Mutating a nanobody against a Balneolaceae Hpt domain

Our target is an Hpt domain-containing protein from Balneolaceae.

Target sequence: MLKLDLSYLEDITGGDAEVIQEMLILFIEDIPQQISEIKEAIQGNNLEEMASHAHKLKPTLQYVGLSEAYEIVKNLEQIGKSGEGKENVKELFQKLERNSEEFMPVLKSHASSLD

Starting nanobody, numbered sequentially along the chain: QVQLQESGGGLVQAGGSLRLSCAASGNIDDYDAMGWYRQAPGKEREFVASIIVLDMTFYADSVKGRFTISRDNAKNTVYLQMNSLKPEDTAVYYCAVSNAPSLRSPEDVDYWGQGTQVTVSS

The predicted pose of the binder on its target:
């Protein structure tokens, strides 16, 4: 099972479990939204919007230590900014979707356990 | 490189309000946290407020309920609205940005502004 790294959240919250839970709930809502926006941007050939939503998603993934997703999103952002490597976008996005199917239950389970 | 320019400081009577602005130049999008510190004479810099991902905000206990941090991404600007000011709020206020996800200590700050003086008279 994929494991989270919450050291960043613990640092910025001072280890306050209630605040950590509140942040995780916001991330759980935001991550699917940003992935959906990236998908729509790709379908519309709008690489600038793809990069914009990828950029917004990067720090959220970093806060919870989701390194594989972070790297995928970083690559999508860079492709959208430079225009180079756009032939890789579809494969990268498919990897992101598969990765999120693994990590979203882990995030939800952890947020629930802090109740 | 990021350059930070504060404005909006000045002299105000206790109970009054000020709004500080911090305009950033350069590529501010690379930074995860923005915020404000302050330094009173003879004291160390202390955390005041920060705004991070998803516009989440954090405040020092001494300013909660009186100060509000916000940002305008289109203008690369962060603001600090300071209400119900007290003489204890007198300090030089510094804008700060960081690549770290936290601004909890001065060591986390990558770039500081020059500072703007806020003086609250009784």
């Amino acid at each position: 099972m994929l494991k989270l790294d919450l050291s960043y959240l613990e640092d910025i919250t001072g280890g306050d479990a209630e605040v950590i839970q509140e942040m995780l709930i916001l991330f759980i809502e935001d991550i699917p939204q940003q992935i959906s926006e990236i998908k729509e941007a790709i379908q519309g050939n709008n690489l600038e919007e793809m990069a914009s939503h990828a950029h917004k998603l990067k720090p959220t993934l970093q806060y919870v230590g989701l390194s594989e997703a972070y790297e995928i999103v970083k690559n999508l952002e860079q492709i959208g900014k430079s225009g180079e490597g756009k032939e890789n976008v579809k494969e990268l996005f498919q990897k992101l979707e598969r990765n999120s199917e693994e990590f979203m239950p882990v995030l939800k389970s952890h947020a629930s356990s802090l109740d | 490189q990021v350059q930070l320019q504060e404005s909006g400081g000045g002299l105000v009577q206790a109970g009054g309000s000020l709004r500080l602005s911090c305009a950033a130049s350069g590529n501010i999008d690379d930074y995860d946290a923005m915020g404000w510190y302050r330094q009173a004479p003879g004291k160390e810099r202390e955390f005041v407020a920060s705004i991070i991902v998803l516009d989440m905000t954090f405040y020092a206990d001494s300013v909660k309920g009186r100060f509000t941090i916000s940002r305008d991404n289109a203008k690369n600007t962060v603001y600090l609205q300071m209400n119900s000011l007290k003489p204890e709020d007198t300090a030089v206020y510094y804008c700060a940005v960081s690549n770290a996800p936290s601004l909890r200590s001065p060591e986390d700050v990558d770039y500081w502004g020059q500072g703007t003086q806020v003086t609250v008279s009784s």

Every structure and binding effect here was computed rather than measured, so however reasonable they sound, they remain predictions.

Round 1. With D32N+I52L+S102A, the nanobody was predicted to bind about as tightly as its parent, the starting design, which stayed in place. In CDR2, L52 lay against target Y63 just as isoleucine had. In CDR3, A102 gave up serine's hydrogen bond to target D11 and leaned on Y63 instead, while N32 in CDR1 made no lasting contact. The pose shifted, with gains and losses elsewhere that may have cancelled out.

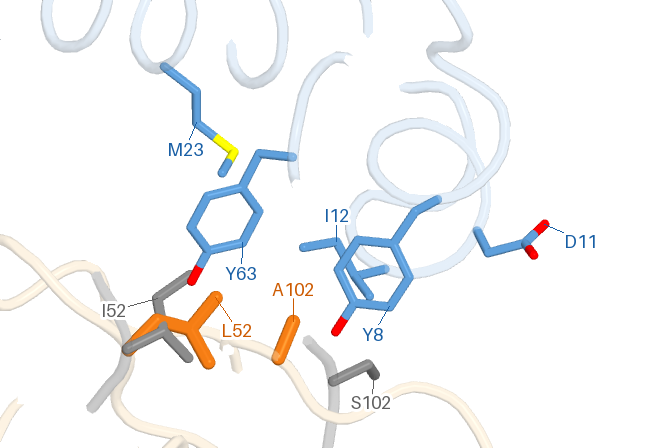
S102A and I52L near target Y8, D11, I12, M23 and Y63, with old side chains gray, new ones orange and target residues blue. Throughout, dashed lines are the polar contacts of just the one model drawn; only those that persist from model to model count as bonds in the text.

Round 2. F58L+A100E+R104K left predicted binding about level, and the parent was kept. In CDR2, F58 had rested on target M23, whereas the smaller leucine only grazed I12 and V19. K104 kept arginine's contact with target I12 but not with D11, and position 100 stayed out of contact. So the interface could thin a little here without an evident cost.

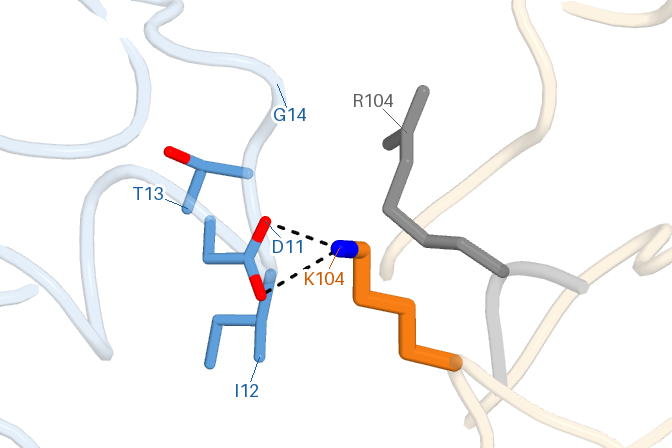
R104K beside target D11, I12, T13 and G14.

Round 3. I52A, on its own, was expected to hurt and was dropped. The isoleucine had packed against target Y63, and with alanine the complex could no longer be placed reliably. A lone methyl group is probably too short to cover that aromatic ring.

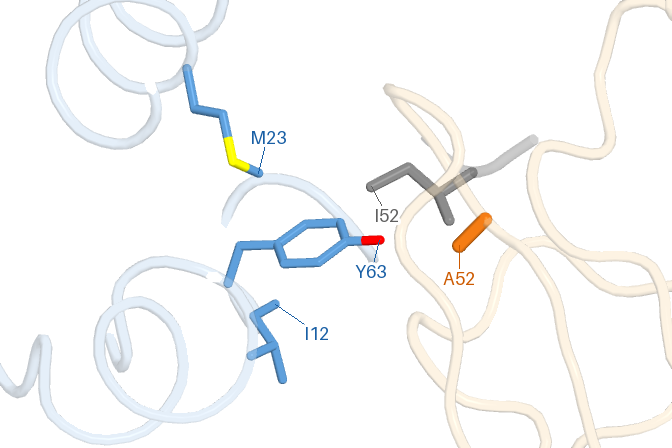
I52A with target I12, M23 and Y63.

Round 4. The variant carrying M56I+R104K+S105Y was predicted to bind more tightly, and it became the parent. In CDR2, I56 took over methionine's place on the hydrophobic patch of target M23, L26 and F27. In CDR3, K104 still touched target I12 and now formed a salt bridge with D11 and a hydrogen bond to its backbone. Y105 reached where serine had not, packing on D11 and hydrogen bonding to it.

A positive charge and a hydroxyl both suit an exposed aspartate, so this is a tempting explanation. But the mutations came together, and R104K had made no such bonds in round 2, so none can take the credit alone.

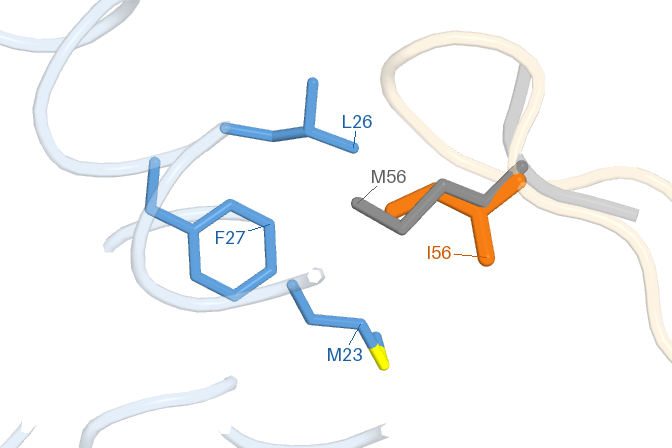
M56I against target M23, L26 and F27.

Round 5. I56A+S102I+K104R was expected to hurt badly, and the parent stood. No trustworthy pose emerged, so we can reason only from what was replaced. I56 had covered the target's hydrophobic patch, S102 had hydrogen bonded to target Y8, and K104 had paired with D11. Arginine had been workable in the starting design, which casts more suspicion on the shrunken 56 or the bulkier 102.

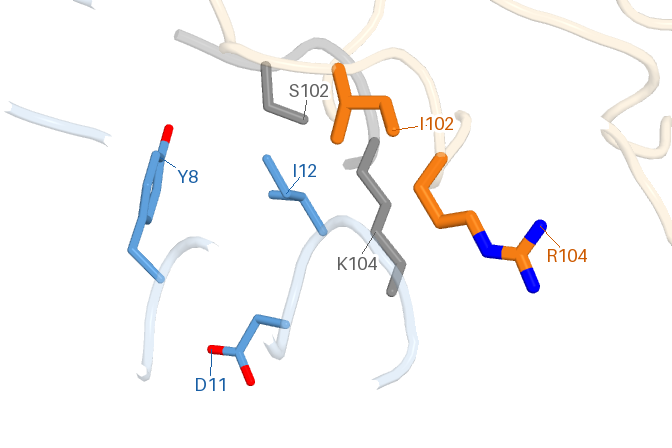
S102I and K104R near target Y8, D11 and I12.

Round 6. Y31F made no appreciable difference to predicted binding and was not kept. Neither ring at this CDR1 position made steady contact with the target, so the lost hydroxyl apparently had little to do at the interface.

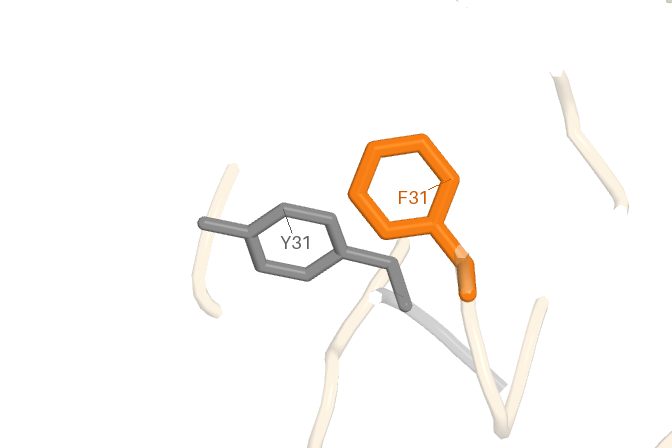
Y31F, with no target residue close enough to draw.

Round 7. With F58K, the design was predicted to bind more weakly, so phenylalanine stayed. The ring had spanned target I12 and M23, while lysine held on to I12 only. The pose also moved: binder V53 left target P59, and binder L54 slid from target F27 and D30 toward E22 and M23. A charge beside this greasy surface may have pushed CDR2 out of register.

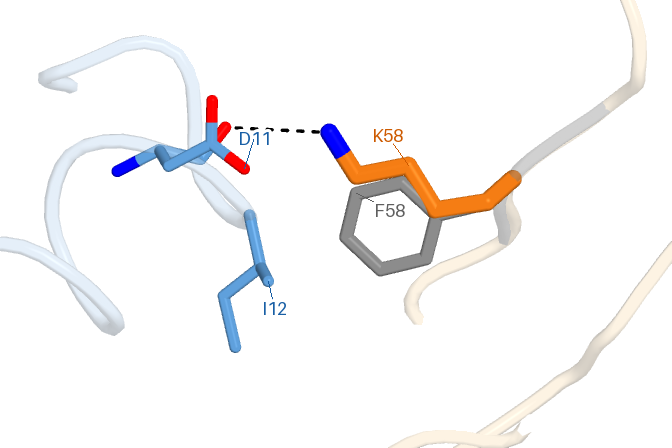
F58K near target D11 and I12, with the old binder laid onto the new pose.

Round 8. L54T was predicted to weaken binding sharply and was discarded. This CDR2 leucine had nestled against target L26, F27 and D30, and the threonine variant found no dependable pose. Threonine is shorter and more polar, so it probably could not supply the same hydrophobic cover. Because this was a single mutation, the predicted loss can be pinned on position 54.

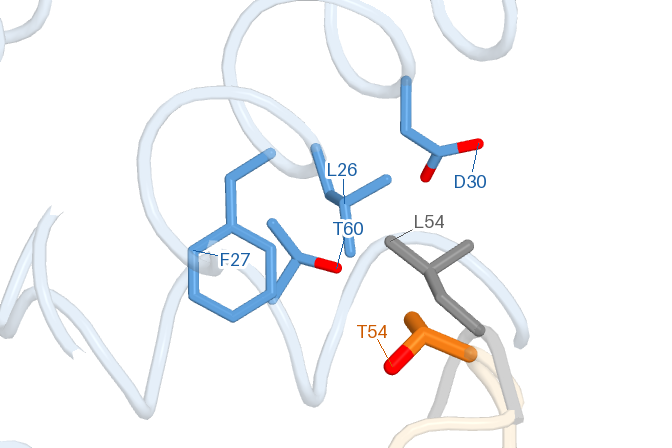
L54T by target L26, F27, D30 and T60, with the variant laid onto the parent's pose.

Round 9. N99D was expected neither to help nor to hurt, and the parent remained. This CDR3 position had no consistent contact with the target as either amide or acid. Nearby, binder S102 lost its packing against target Y8, with no visible penalty.

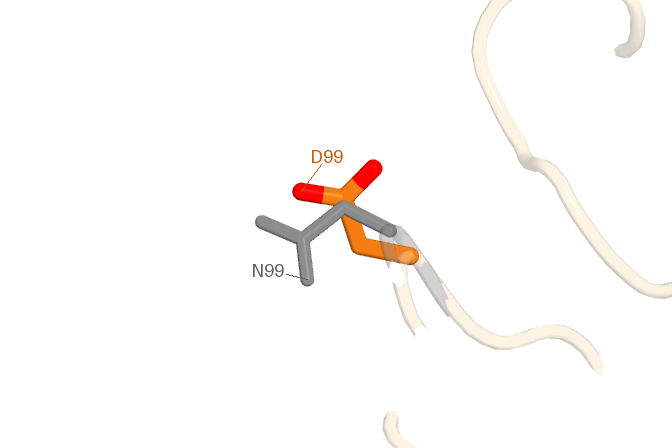
N99D, with no target residue near enough to show.

Round 10. For D29L+L54W+P101K, the prediction was much weaker binding, and the variant was set aside. Its position on the target was uncertain. In the parent, the backbone of D29 had hydrogen bonded to target H55, L54 had sat on L26 and F27, and P101 had packed against Y8 and Y63, with a backbone hydrogen bond to Y63. Tryptophan may have been too large, or lysine a poor replacement for a rigid, nonpolar proline, but we cannot separate the effects.

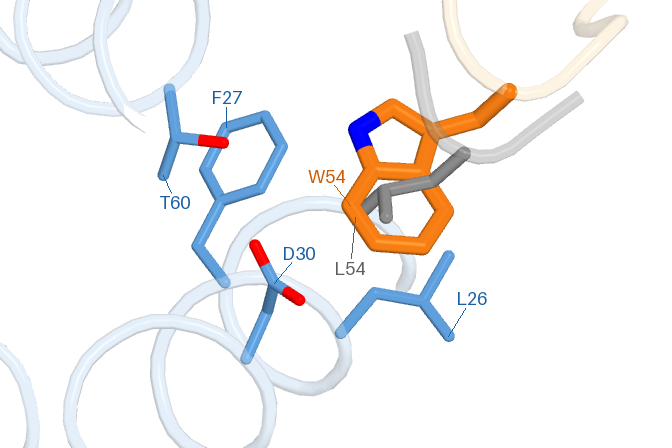
L54W among target L26, F27, D30 and T60.

Round 11. S102T was predicted to bind much like the parent and was not carried forward. Serine had hydrogen bonded to target Y8. Threonine lost those bonds but packed on both Y8 and I12, so its extra methyl group may have made for an even trade.

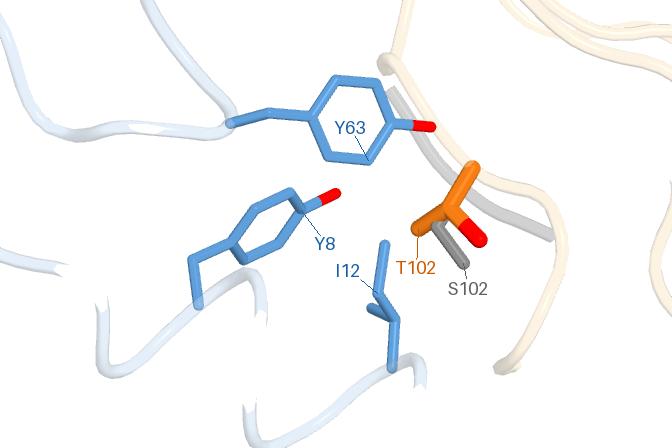
S102T with target Y8, I12 and Y63.

Round 12. D29T also left the expected binding essentially unchanged, and the parent continued. The backbone hydrogen bond from this CDR1 residue to target H55 gave way to a glancing touch. That bond had disappeared without evident harm in rounds 1 and 2 as well, so it looked dispensable.

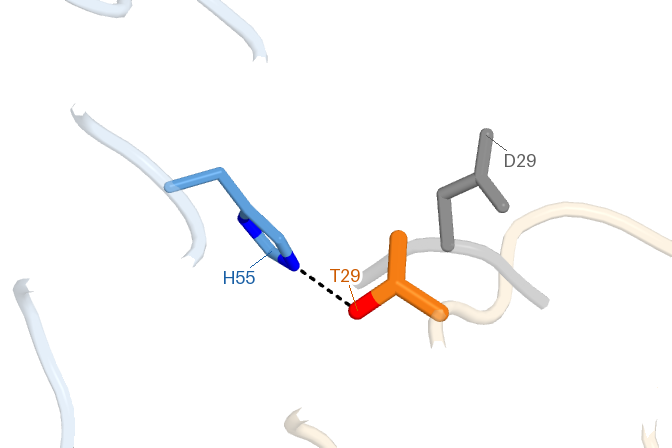
D29T next to target H55.

Round 13. I52M+I56S+Y105F was expected to hurt a great deal and went no further. No convincing complex was modelled. Serine put a small polar group where isoleucine had covered target M23, L26 and F27, phenylalanine lacked the hydroxyl Y105 had offered D11, and methionine altered the contact with Y63. Any of these could have mattered, although shrinking position 56 echoed round 5.

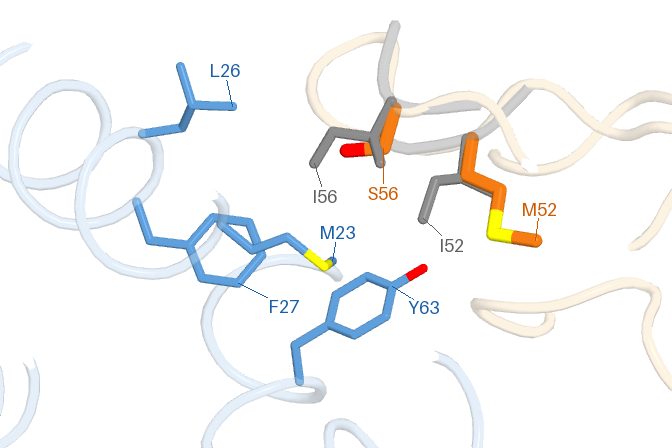
I56S and I52M near target M23, L26, F27 and Y63, with the variant laid onto the parent's pose.

Round 14. The F58Y variant was predicted to bind more weakly, and the parent was retained. Phenylalanine had lain on target I12 and M23, and adding just a hydroxyl left the pose in doubt. Taken with F58K, and with the leucine tolerated in round 2, this suggested that the site dislikes a polar tip more than it needs a ring.

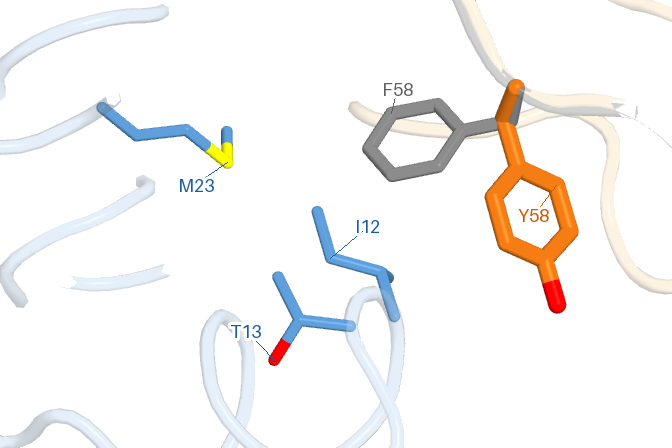
F58Y beside target I12, T13 and M23, with the variant laid onto the parent's pose.

Round 15. L54F+K104D+Y105R was expected to hurt and was not adopted. With no reliable pose, the explanation is again an inference. Aspartate at 104 would set a negative charge near target D11, where lysine had made a salt bridge. Arginine replaced the tyrosine that also held D11, and phenylalanine brought a bulkier, flatter shape to leucine's seat on target L26 and F27.

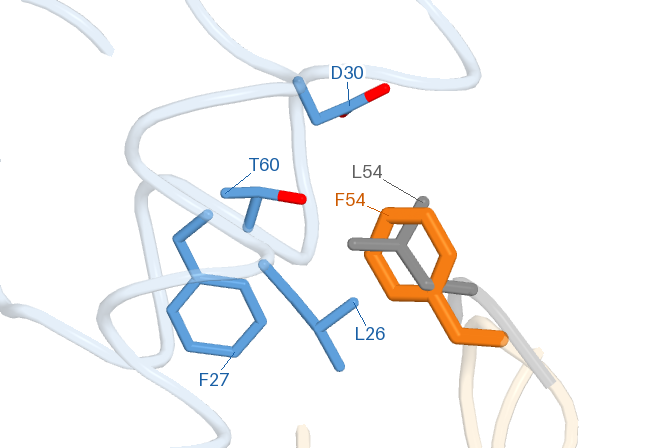
L54F with target L26, F27, D30 and T60.

Round 16. D32W+I52Y+F58V came out about even with the parent in predicted binding and did not replace it. W32 exchanged a hydrogen bond to target H55 for packing on H55 and P59. Y52 kept the contact with target Y63 and extended to I12, while V58 left M23 and scarcely reached I12. The larger rings may have made up for the smaller valine.

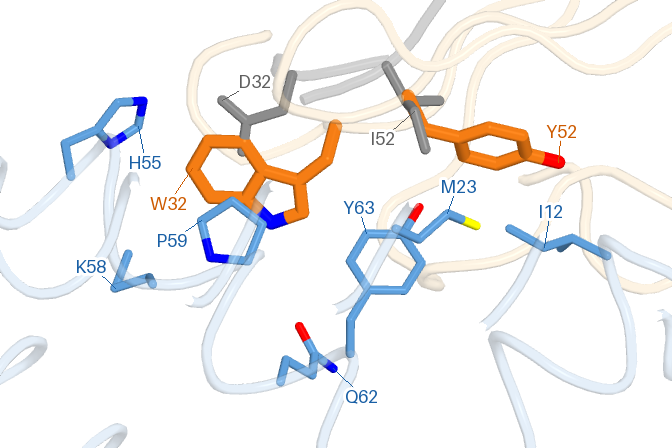
D32W and I52Y near target I12, M23, H55, K58, P59, Q62 and Y63.

Round 17. Weaker binding was predicted for I52V+I56T+P101I, so the parent held. V52 only brushed target Y63, and T56 kept M23 but lost L26 and F27. I101 preserved proline's contacts with target Y8 and Y63, including the backbone hydrogen bond, and added P59 and Q62. The thinner CDR2 packing was the likelier cause, in line with the earlier truncations at 52 and 56.

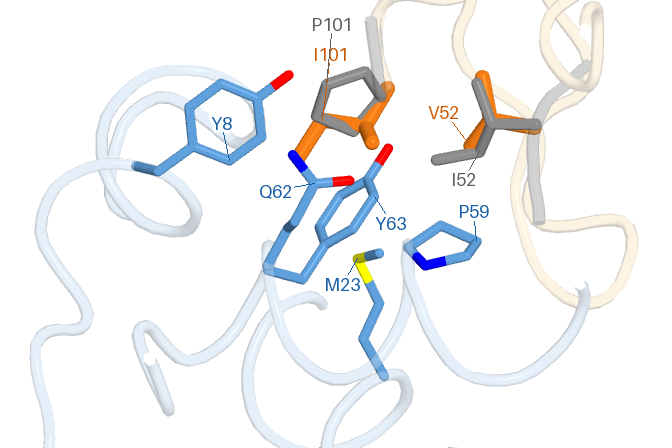
P101I and I52V with target Y8, M23, P59, Q62 and Y63.

Round 18. With L103I, the design was predicted to bind far more tightly, and it became the new parent. Yet neither leucine nor isoleucine at this CDR3 position made steady contact with the target. Its neighbor S102 shifted its packing from target Y8 to I12. A beta-branched side chain might have steadied the loop, but the contacts do not account for so large a change.

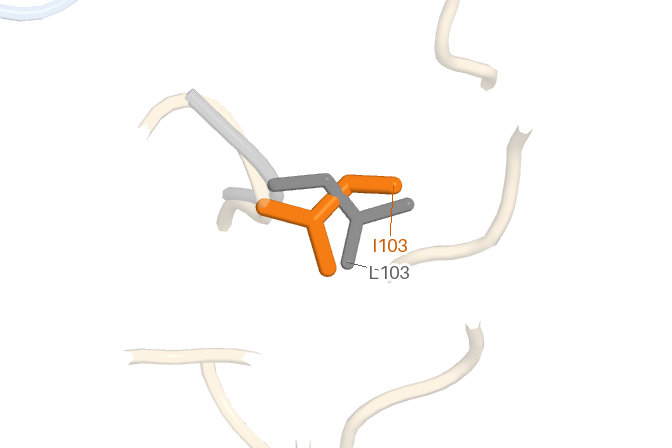
L103I, with no target residue within drawing range.

Round 19. P106A was expected to help, and it was carried forward. This CDR3 residue had no persistent target contact before or after, so the contacts offer no explanation. Removing proline's constraint on the backbone may have let the adjacent K104 and Y105 settle more comfortably.

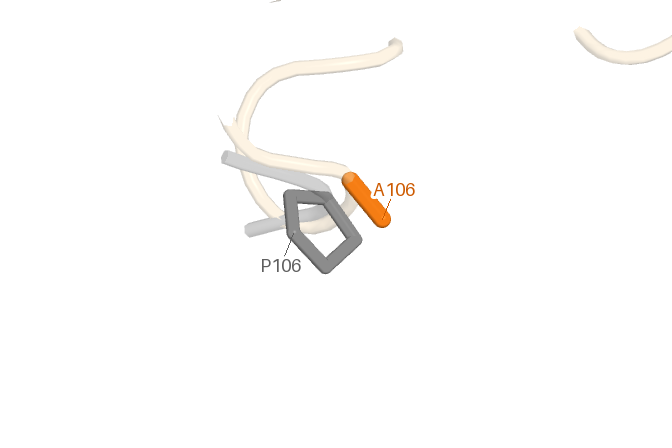
P106A, with no target residue close enough to appear.

The best design overall was therefore the starting nanobody with M56I+L103I+R104K+S105Y+P106A. It was predicted to bind far more tightly than the start, with a confidently modelled interface.

Final sequence: QVQLQESGGGLVQAGGSLRLSCAASGNIDDYDAMGWYRQAPGKEREFVASIIVLDITFYADSVKGRFTISRDNAKNTVYLQMNSLKPEDTAVYYCAVSNAPSIKYAEDVDYWGQGTQVTVSS

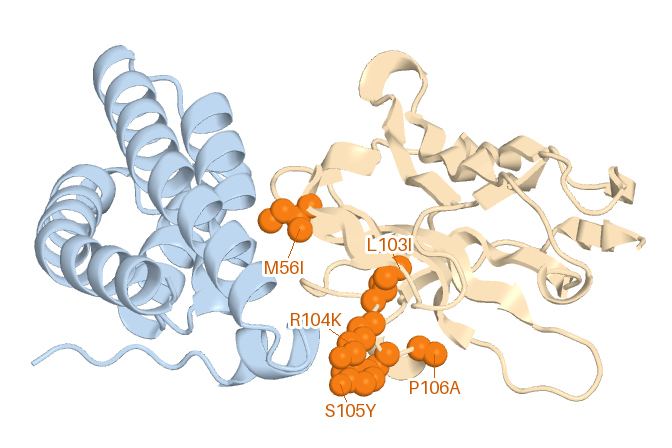
The whole final complex, with the target pale blue, the nanobody pale orange and the side chains that differ from the start as orange spheres.

So what does this target want from a binder? Above all, the predictions favored hydrophobic cover from CDR2. Binder L54 and I56 lay over target L26 and F27, with I56 also on M23, while V53 touched F27, P59 and Y63. Leucine was the favored fit at 54, and isoleucine or methionine served at 56. Position 52 seemed to need enough bulk to reach target Y63, and 58 a nonpolar side chain, with phenylalanine covering target I12, T13 and M23 in the final model.

In CDR3, the favored arrangement had P101 against target Y8, P59, Q62 and Y63, its backbone hydrogen bonded to Y63, and a small residue at 102 beside I12. It also had hydrogen bond donors around target D11: Y105 bonded to that residue, and K104 to the backbone of D11 and I12, although the salt bridge was absent from the final model. Isoleucine at 103 and alanine at 106 were preferred without steady contact of their own. CDR1 was more forgiving, ending with the backbone of binder D30 bonded to target H55 and binder D32 on P59.

The predictions argued against alanine at 52, threonine at 54, and lysine or tyrosine at 58. Less firmly, since these came only in combinations, they also disfavored small or polar residues at 56, large rings at 54, and an acid at 104 facing target D11.